The target is a helix-turn-helix DNA binding protein.

Target sequence: MMRALTVRQPYAWQIINQGKDIENRTRNIAGKYRGPVAIHAALKADEAALARLPMHAPGWVTAPRVFDYGVILGVVDLVEVHQSAPFCCGSDWGELLWGGYHLVLANPRPIPLNTQPRCRGALGLWTPSADILARLQAVA

Starting binder: RTREELERLKRQLDKAEERMEEARERLARGAADGADDAELRRGEELVLSSEGQYEEIKAFYERERRR

Predicted structure:
Amino acid sequence: MMRALTVRQPYAWQIINQGKDIENRTRNIAGKYRGPVAIHAALKADEAALARLPMHAPGWVTAPRVFDYGVILGVVDLVEVHQSAPFCCGSDWGELLWGGYHLVLANPRPIPLNTQPRCRGALGLWTPSADILARLQAVA
Amino acid sequence: RTREELERLKRQLDKAEERMEEARERLARGAADGADDAELRRGEELVLSSEGQYEEIKAFYERERRR
Repeated sequence: MMRALTVRQPYAWQIINQGKDIENRTRNIAGKYRGPVAIHAALKADEAALARLPMHAPGWVTAPRVFDYGVILGVVDLVEVHQSAPFCCGSDWGELLWGGYHLVLANPRPIPLNTQPRCRGALGLWTPSADILARLQAVA
Repeated sequence: RTREELERLKRQLDKAEERMEEARERLARGAADGADDAELRRGEELVLSSEGQYEEIKAFYERERRR
């Protein structure tokens, strides 16, 4: 059964569109779950992170002027979870946090803007309602 | 340690410093805006935690640089 993860902007957008392949958490919120995860944009943004976004992102994708909130942006695969440690992985998206965890994400699949499900988020790795899950099956 | 590994670790130290500075700034803003005691205590805990993370990463980086 597909799970969902609520993430503040701009990080949610970066997971789907900018190659952000690590989600940093203080606990292993996924347990043993591996597989598809819907990325839900929280209602609140990380305002400091928004202020630090480059006006012209190096490389491939420029961040939008206005982000979407309260919607599922796309789906990824949660492929691994490991503890944060020096040199634990090669991703610059991973933060070194003693006692923390890296959720390793792959295969981002965006949902077209006009079909993104609007829904409330929840803490941790949560299970969407049956209605939302049915809509995500068509996209997963 | 290789040069690439030390550079990556230095970037992690810089990120830890940034987190520490943001925690200090958030606490200062909360105090100036009249946050209640529970909010201020939680902010103080965040500052102490982020400072601890920074110091541990810094010590590790300095040790590895000398290796």

Every structure and outcome here is a computed prediction, with no confirmation by experiment.

## Candidate 1

Q: Is the binder with Glu18→Lys + Arg19→Met predicted to bind worse than the starting design, our incumbent?

A: Yes, far worse. Arg19 forms a salt bridge with target Glu95 and a hydrogen bond to the target's Leu96 backbone, while Glu18 has no steady contact. Methionine's side chain can make neither bond, which may explain the loss, though the variant has no reliable pose.

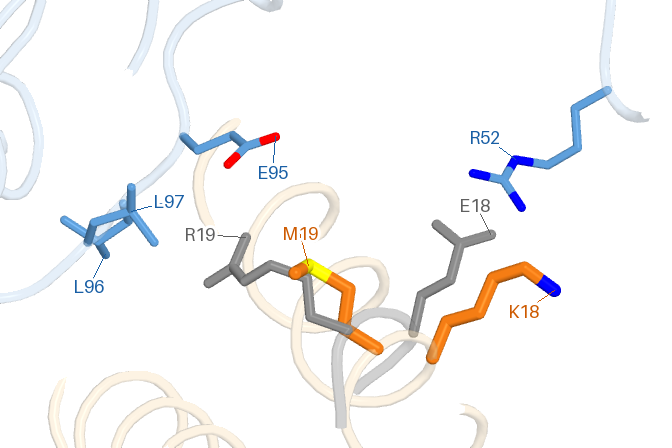
Arg19→Met + Glu18→Lys, with old side chains gray, new ones orange, and target Arg52, Glu95 and Leu96 blue. Here and below, any dashes link polar atoms that lie close in one sampled model; a bond that most other predictions lack is treated as absent in the text.

## Candidate 2

Q: Does Gln12→Lys + Ile57→Tyr improve affinity?

A: No, predicted affinity drops sharply, and the incumbent stays. Gln12 hydrogen-bonds to the target backbone at Gly94 and Leu96, and Ile57 rests against target Leu96 and Trp98. Tyrosine might crowd that patch, but the variant cannot be placed confidently and neither replacement is tested alone.

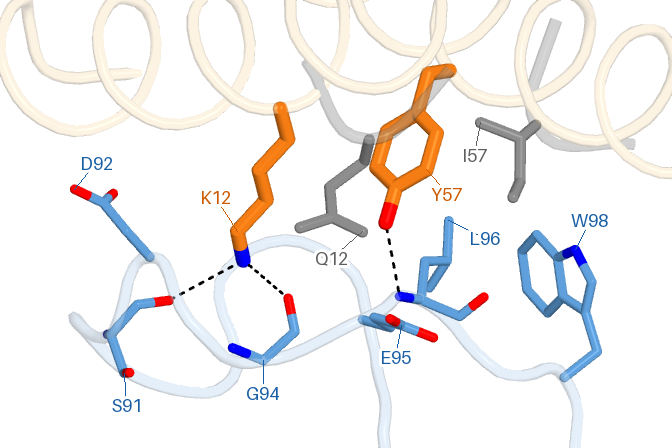
Gln12→Lys + Ile57→Tyr, with target Gly94, Leu96 and Trp98.

## Candidate 3

Q: Is Glu5→Asp + Leu9→Tyr predicted to give the better binder?

A: No, a far worse one, so it is dropped. Both original residues lie against target Phe87. Shortening one and enlarging the other plausibly spoils the fit around that ring, although no dependable pose confirms it.

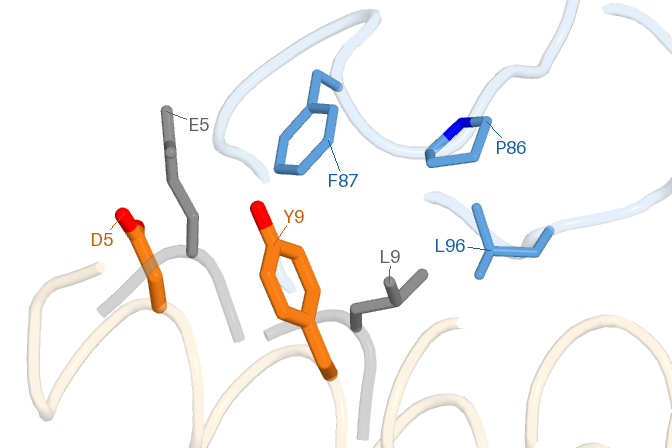
Leu9→Tyr + Glu5→Asp, with target Pro86, Phe87 and Leu96.

## Candidate 4

Q: How does Arg1→Lys + Glu56→His + Ile57→Val bind compared with the incumbent?

A: It is predicted to bind much more weakly and is set aside. Arg1 touches target Phe87, while Glu56 and Ile57 both meet target Trp98, Glu56 adding a hydrogen bond. The new contacts are uncertain, but histidine and the smaller valine may hold the tryptophan less well.

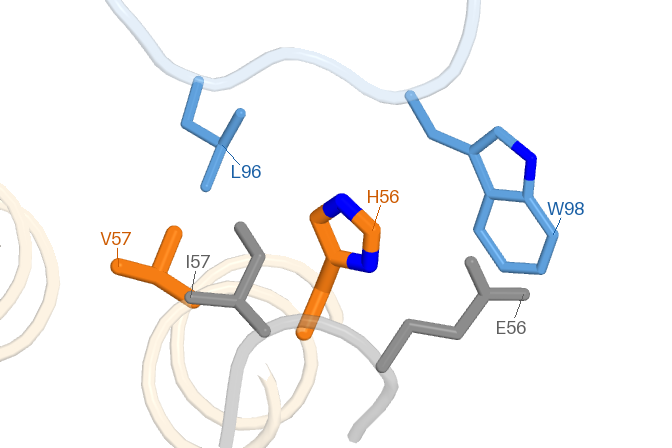
Glu56→His + Ile57→Val, with target Leu96 and Trp98.

## Candidate 5

Q: What does Gln53→Glu + Ile57→Trp do to recognition of the target?

A: Predicted recognition suffers badly, and the incumbent holds. Gln53 lies against target Leu97 and Trp98 and hydrogen-bonds to the latter's backbone. Glutamate would bring charge to this greasy patch, and tryptophan may be too bulky for Ile57's place. Without a reliable pose, both explanations remain guesses.

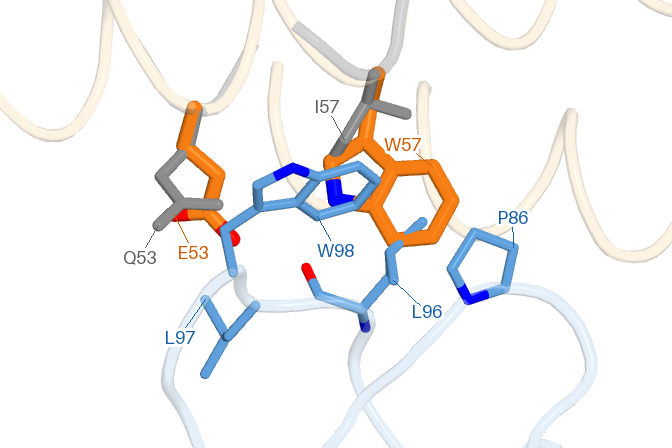
Gln53→Glu + Ile57→Trp laid onto the incumbent's pose, with target Leu96, Leu97 and Trp98.

## Candidate 6

Q: Is Glu5→Ala + Phe60→Met worse at binding than the incumbent?

A: Yes, it is predicted to be far worse and is discarded. Glu5 contacts target Phe87, and Phe60 covers target Pro86 and Phe87. Aromatic rings suit both partners, so a flexible methionine and a short alanine may leave them poorly covered. Where the variant sits is unclear.

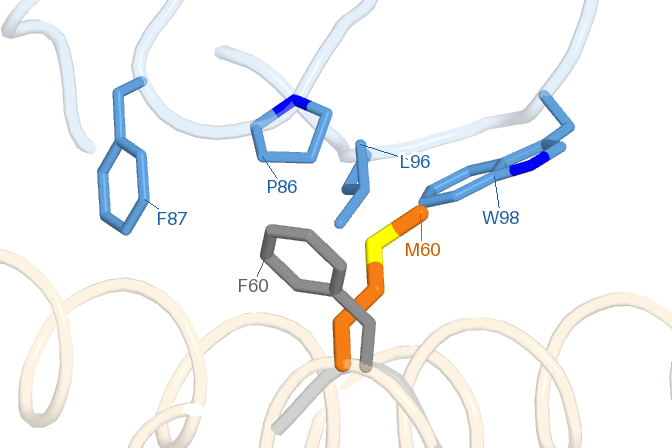
Phe60→Met laid onto the incumbent's pose, with target Pro86 and Phe87.

## Candidate 7

Q: Can you tell whether Gln12→Arg + Lys15→Tyr + Glu56→Ile improves affinity?

A: Predicted affinity falls steeply, so nothing carries forward. All three original residues make hydrogen bonds to the target: Gln12 to the Gly94 and Leu96 backbone, Lys15 to the Asp92 backbone, and Glu56 to Trp98. Disturbing them together may be why no convincing pose emerges.

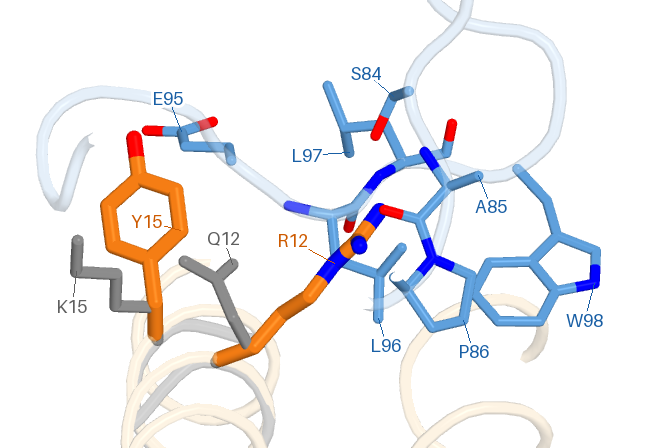
Gln12→Arg + Lys15→Tyr laid onto the incumbent's pose, with target Pro86, Glu95 and Leu96.

## Candidate 8

Q: Is the Gln12→His + Phe60→Ile variant predicted to be the better binder?

A: No, it is predicted worse, and the incumbent remains. Histidine's rigid ring may miss glutamine's bonds to the target backbone, and isoleucine lacks the flat face Phe60 offers target Pro86 and Phe87. The variant's placement is too uncertain to check either idea.

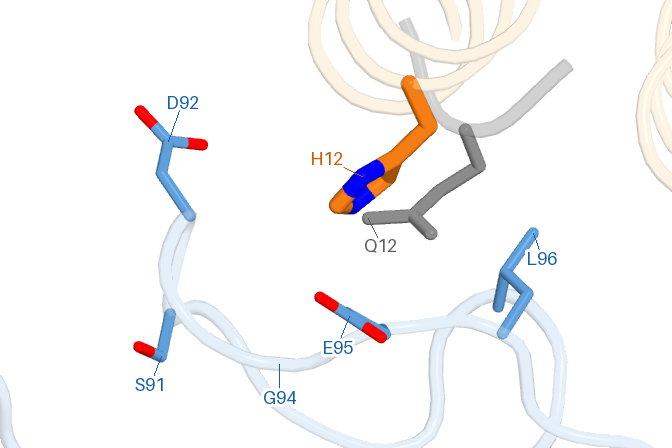
Gln12→His, with target Gly94, Glu95 and Leu96.

## Candidate 9

Q: How does binding with Glu5→Ala + Arg19→Phe compare with the incumbent's?

A: Modelled binding is weaker, and neither replacement is kept. No trustworthy pose results, but phenylalanine cannot reproduce Arg19's salt bridge to target Glu95, and alanine offers target Phe87 less surface than Glu5 does. Either could contribute.

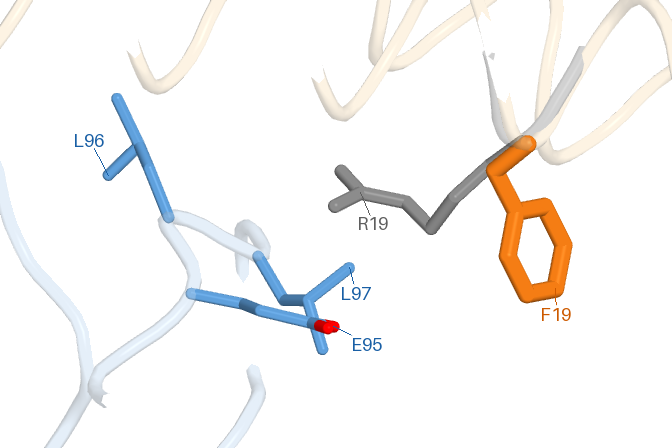
Arg19→Phe laid onto the incumbent's pose, with target Glu95, Leu96 and Leu97.

## Candidate 10

Q: How does Arg19→Met + Gly34→Asp + Ile57→Ala affect recognition?

A: Predicted recognition is much poorer, so the incumbent stands. Gly34, in a binder loop, has no steady target contact. Likelier causes are the lost charge opposite target Glu95 and the lost bulk against target Leu96 and Trp98, though the new arrangement is unresolved.

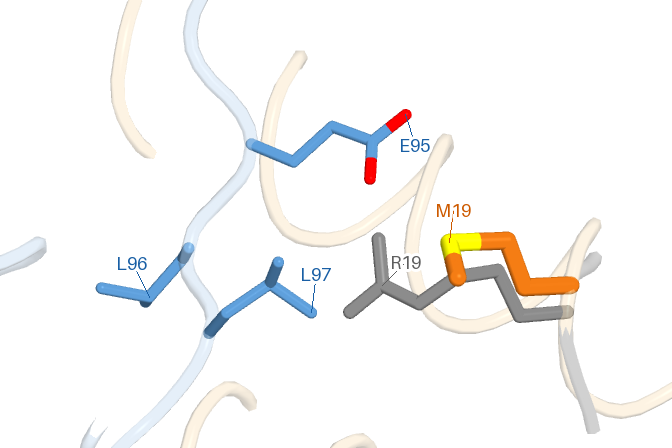
Arg19→Met, with target Glu95, Leu96 and Leu97.

## Candidate 11

Q: Is Arg1→Ala + Arg19→Tyr + Glu56→Asp expected to bind worse than the incumbent?

A: Yes, far worse, and it is dropped. It shortens side chains that meet target Phe87 and Trp98, and again removes the positive partner of target Glu95. The pose is unreliable, but every neutral residue tried at binder position 19 accompanies a loss, suggesting that charge matters there.

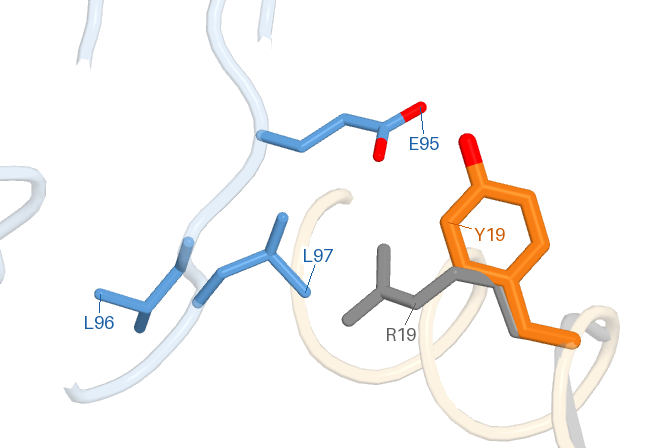
Arg19→Tyr laid onto the incumbent's pose, with target Glu95, Leu96 and Leu97.

## Candidate 12

Q: Does Glu18→Arg + Glu22→Asp + Phe60→Ser raise affinity?

A: No, computed affinity drops greatly, leaving the incumbent in place. Glu18 has no lasting contact, and Glu22 only grazes target Ala48 and Arg52. With no firm pose to inspect, suspicion falls on small, polar serine replacing the ring against target Pro86 and Phe87.

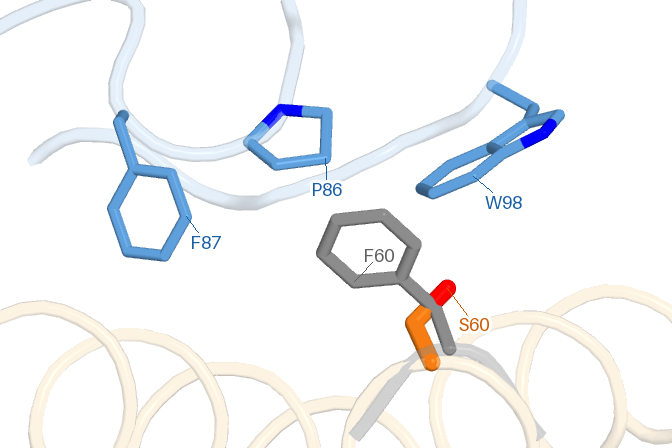
Phe60→Ser laid onto the incumbent's pose, with target Pro86, Phe87 and Trp98.

## Candidate 13

Q: Is Gln12→Lys + Leu40→Arg predicted to make the better binder?

A: Yes, it is predicted better and becomes the incumbent. Lys12 keeps the hydrogen bond to the target's Gly94 backbone and trades the one at Leu96 for one at Ser91, while still leaning on Leu96. Lysine's amino group suits backbone carbonyls, which may help. Elsewhere, binder Glu64 gains contact with target Phe87, and binder Lys15 loses its bond to target Asp92.

Position 40 has no steady contact before or after, so the contacts cannot explain any share it has in the gain. Since Lys12 also appears in candidate 2, Tyr57 now looks the likelier problem there.

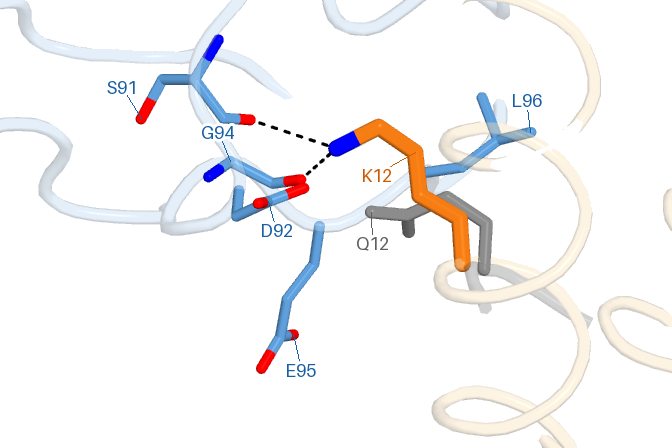
Gln12→Lys, with target Ser91, Gly94 and Leu96.

## Candidate 14

Q: How does Lys12→Gln + Glu56→Asp + Glu64→Gln bind compared with the new incumbent?

A: It is predicted to bind more weakly, so none of the three is kept. Gln12 recovers its original contacts, and binder Lys15 again bonds to the target's Asp92 backbone. Asp56 still touches target Trp98, but Gln64 loses hold of target Phe87. Undoing the contacts just gained may explain the decline, though no single replacement can be blamed.

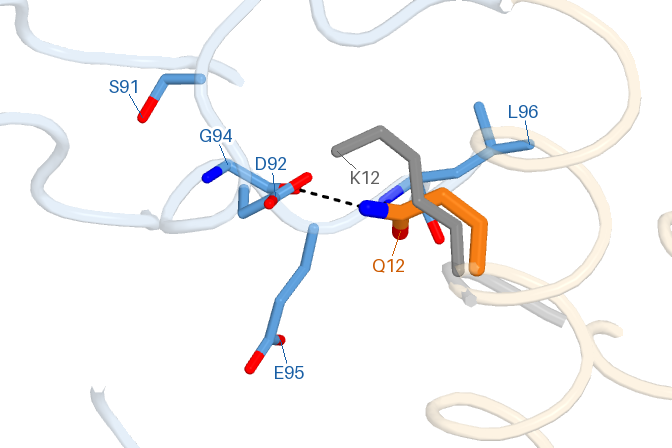
Lys12→Gln, with target Ser91, Asp92, Gly94 and Leu96.

## Candidate 15

Q: What is the effect of Ala16→Tyr + Ala32→Val + Arg67→Gln on recognition?

A: Predicted recognition suffers heavily, and the incumbent is unchanged. Ala16 sits in the binder's first helix and the other two in loops, none in steady contact with the target. The variant cannot be positioned reliably, so the contacts leave this loss unexplained.

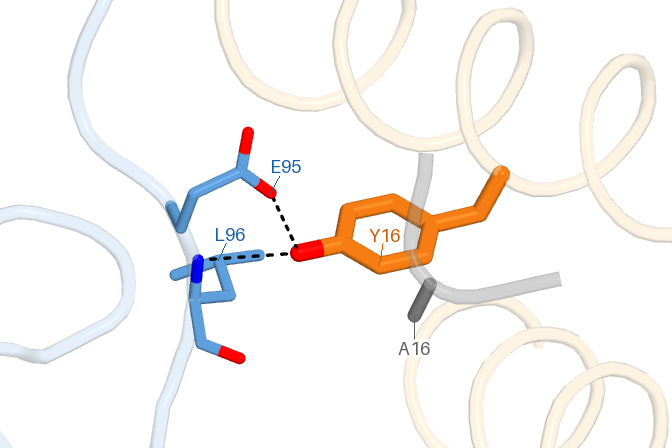
Ala16→Tyr, with target Glu95 and Leu96.

## Candidate 16

Q: Is Ala16→Tyr + Arg19→Lys + Ser50→Asn worse at binding than the incumbent?

A: No, it is predicted to be far better, and all three replacements are kept. Where Ala16 and Ser50 have no steady contacts, Tyr16 presses against target Leu96 and Trp98, and Asn50 touches Trp98 and hydrogen-bonds to its backbone. Lys19 preserves the salt bridge to target Glu95 but gives up arginine's bond to the Leu96 backbone.

The binder also shifts, bringing its Glu39 against target Arg25 and into hydrogen bonds with target Thr26. Binder Lys12 leaves target Leu96, and binder Gln53 loses both target Leu97 and its bond to the Trp98 backbone. Fuller cover of the tryptophan and a wider interface plausibly outweigh these losses. Credit belongs to the combination, since Tyr16 also appears in the much poorer candidate 15.

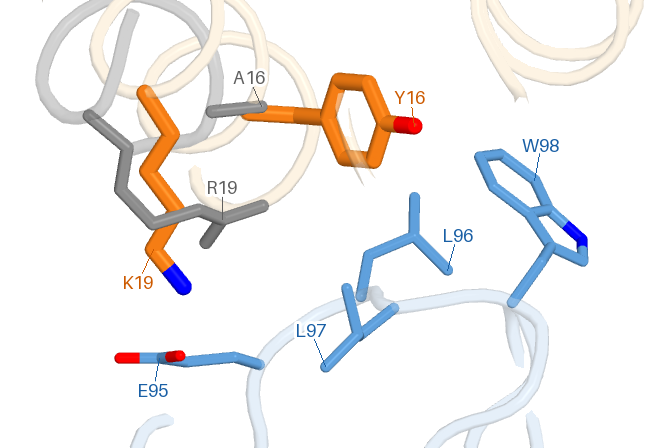
Arg19→Lys + Ala16→Tyr, with target Glu95, Leu96 and Trp98.

## What the target wants

The best design overall is candidate 16, predicted to bind far better than the start and carrying Gln12→Lys + Ala16→Tyr + Arg19→Lys + Leu40→Arg + Ser50→Asn.

Final binder: RTREELERLKRKLDKYEEKMEEARERLARGAADGADDAERRRGEELVLSNEGQYEEIKAFYERERRR

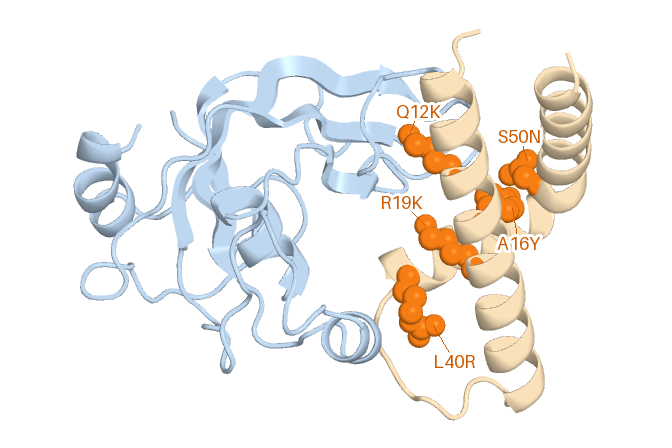
The final complex, with the target pale blue, the binder pale orange, and side chains that differ from the start as orange spheres.

The predictions favor a binder that covers two hydrophobic patches on the target's loops. Target Phe87 is surrounded by binder Arg1, Glu5, Leu9 and Phe60, with neighbouring Pro86 met by binder Leu9 and Ile57. Target Trp98 is held by binder Tyr16, Asn50, Gln53, Tyr54 and Ile57, a mix of aromatic rings, amides and a medium-sized aliphatic side chain.

Between those patches, they favor positive side chains: binder Arg8 and Arg11 for target Asp92, lysine or arginine at binder position 19 for target Glu95, and binder Lys12 for the target backbone at Ser91 and Gly94. In the final pose the interface extends further, with binder Asp37 pairing with the target's own Arg8, and binder Glu39, Arg42 and Leu46 gathering around target Thr26. Two like-charge pairs remain as possible liabilities: binder Lys15 near target Arg52, and binder Arg42 near target Arg27.

Because every candidate combines replacements, advice on any one position is an inference. On that footing, the predictions favor keeping the binder's Tyr16, Lys19 and Asn50 together, and they argue against neutralising position 19, shortening Glu5, making Ile57 larger or smaller, or giving up the aromatic ring of Phe60.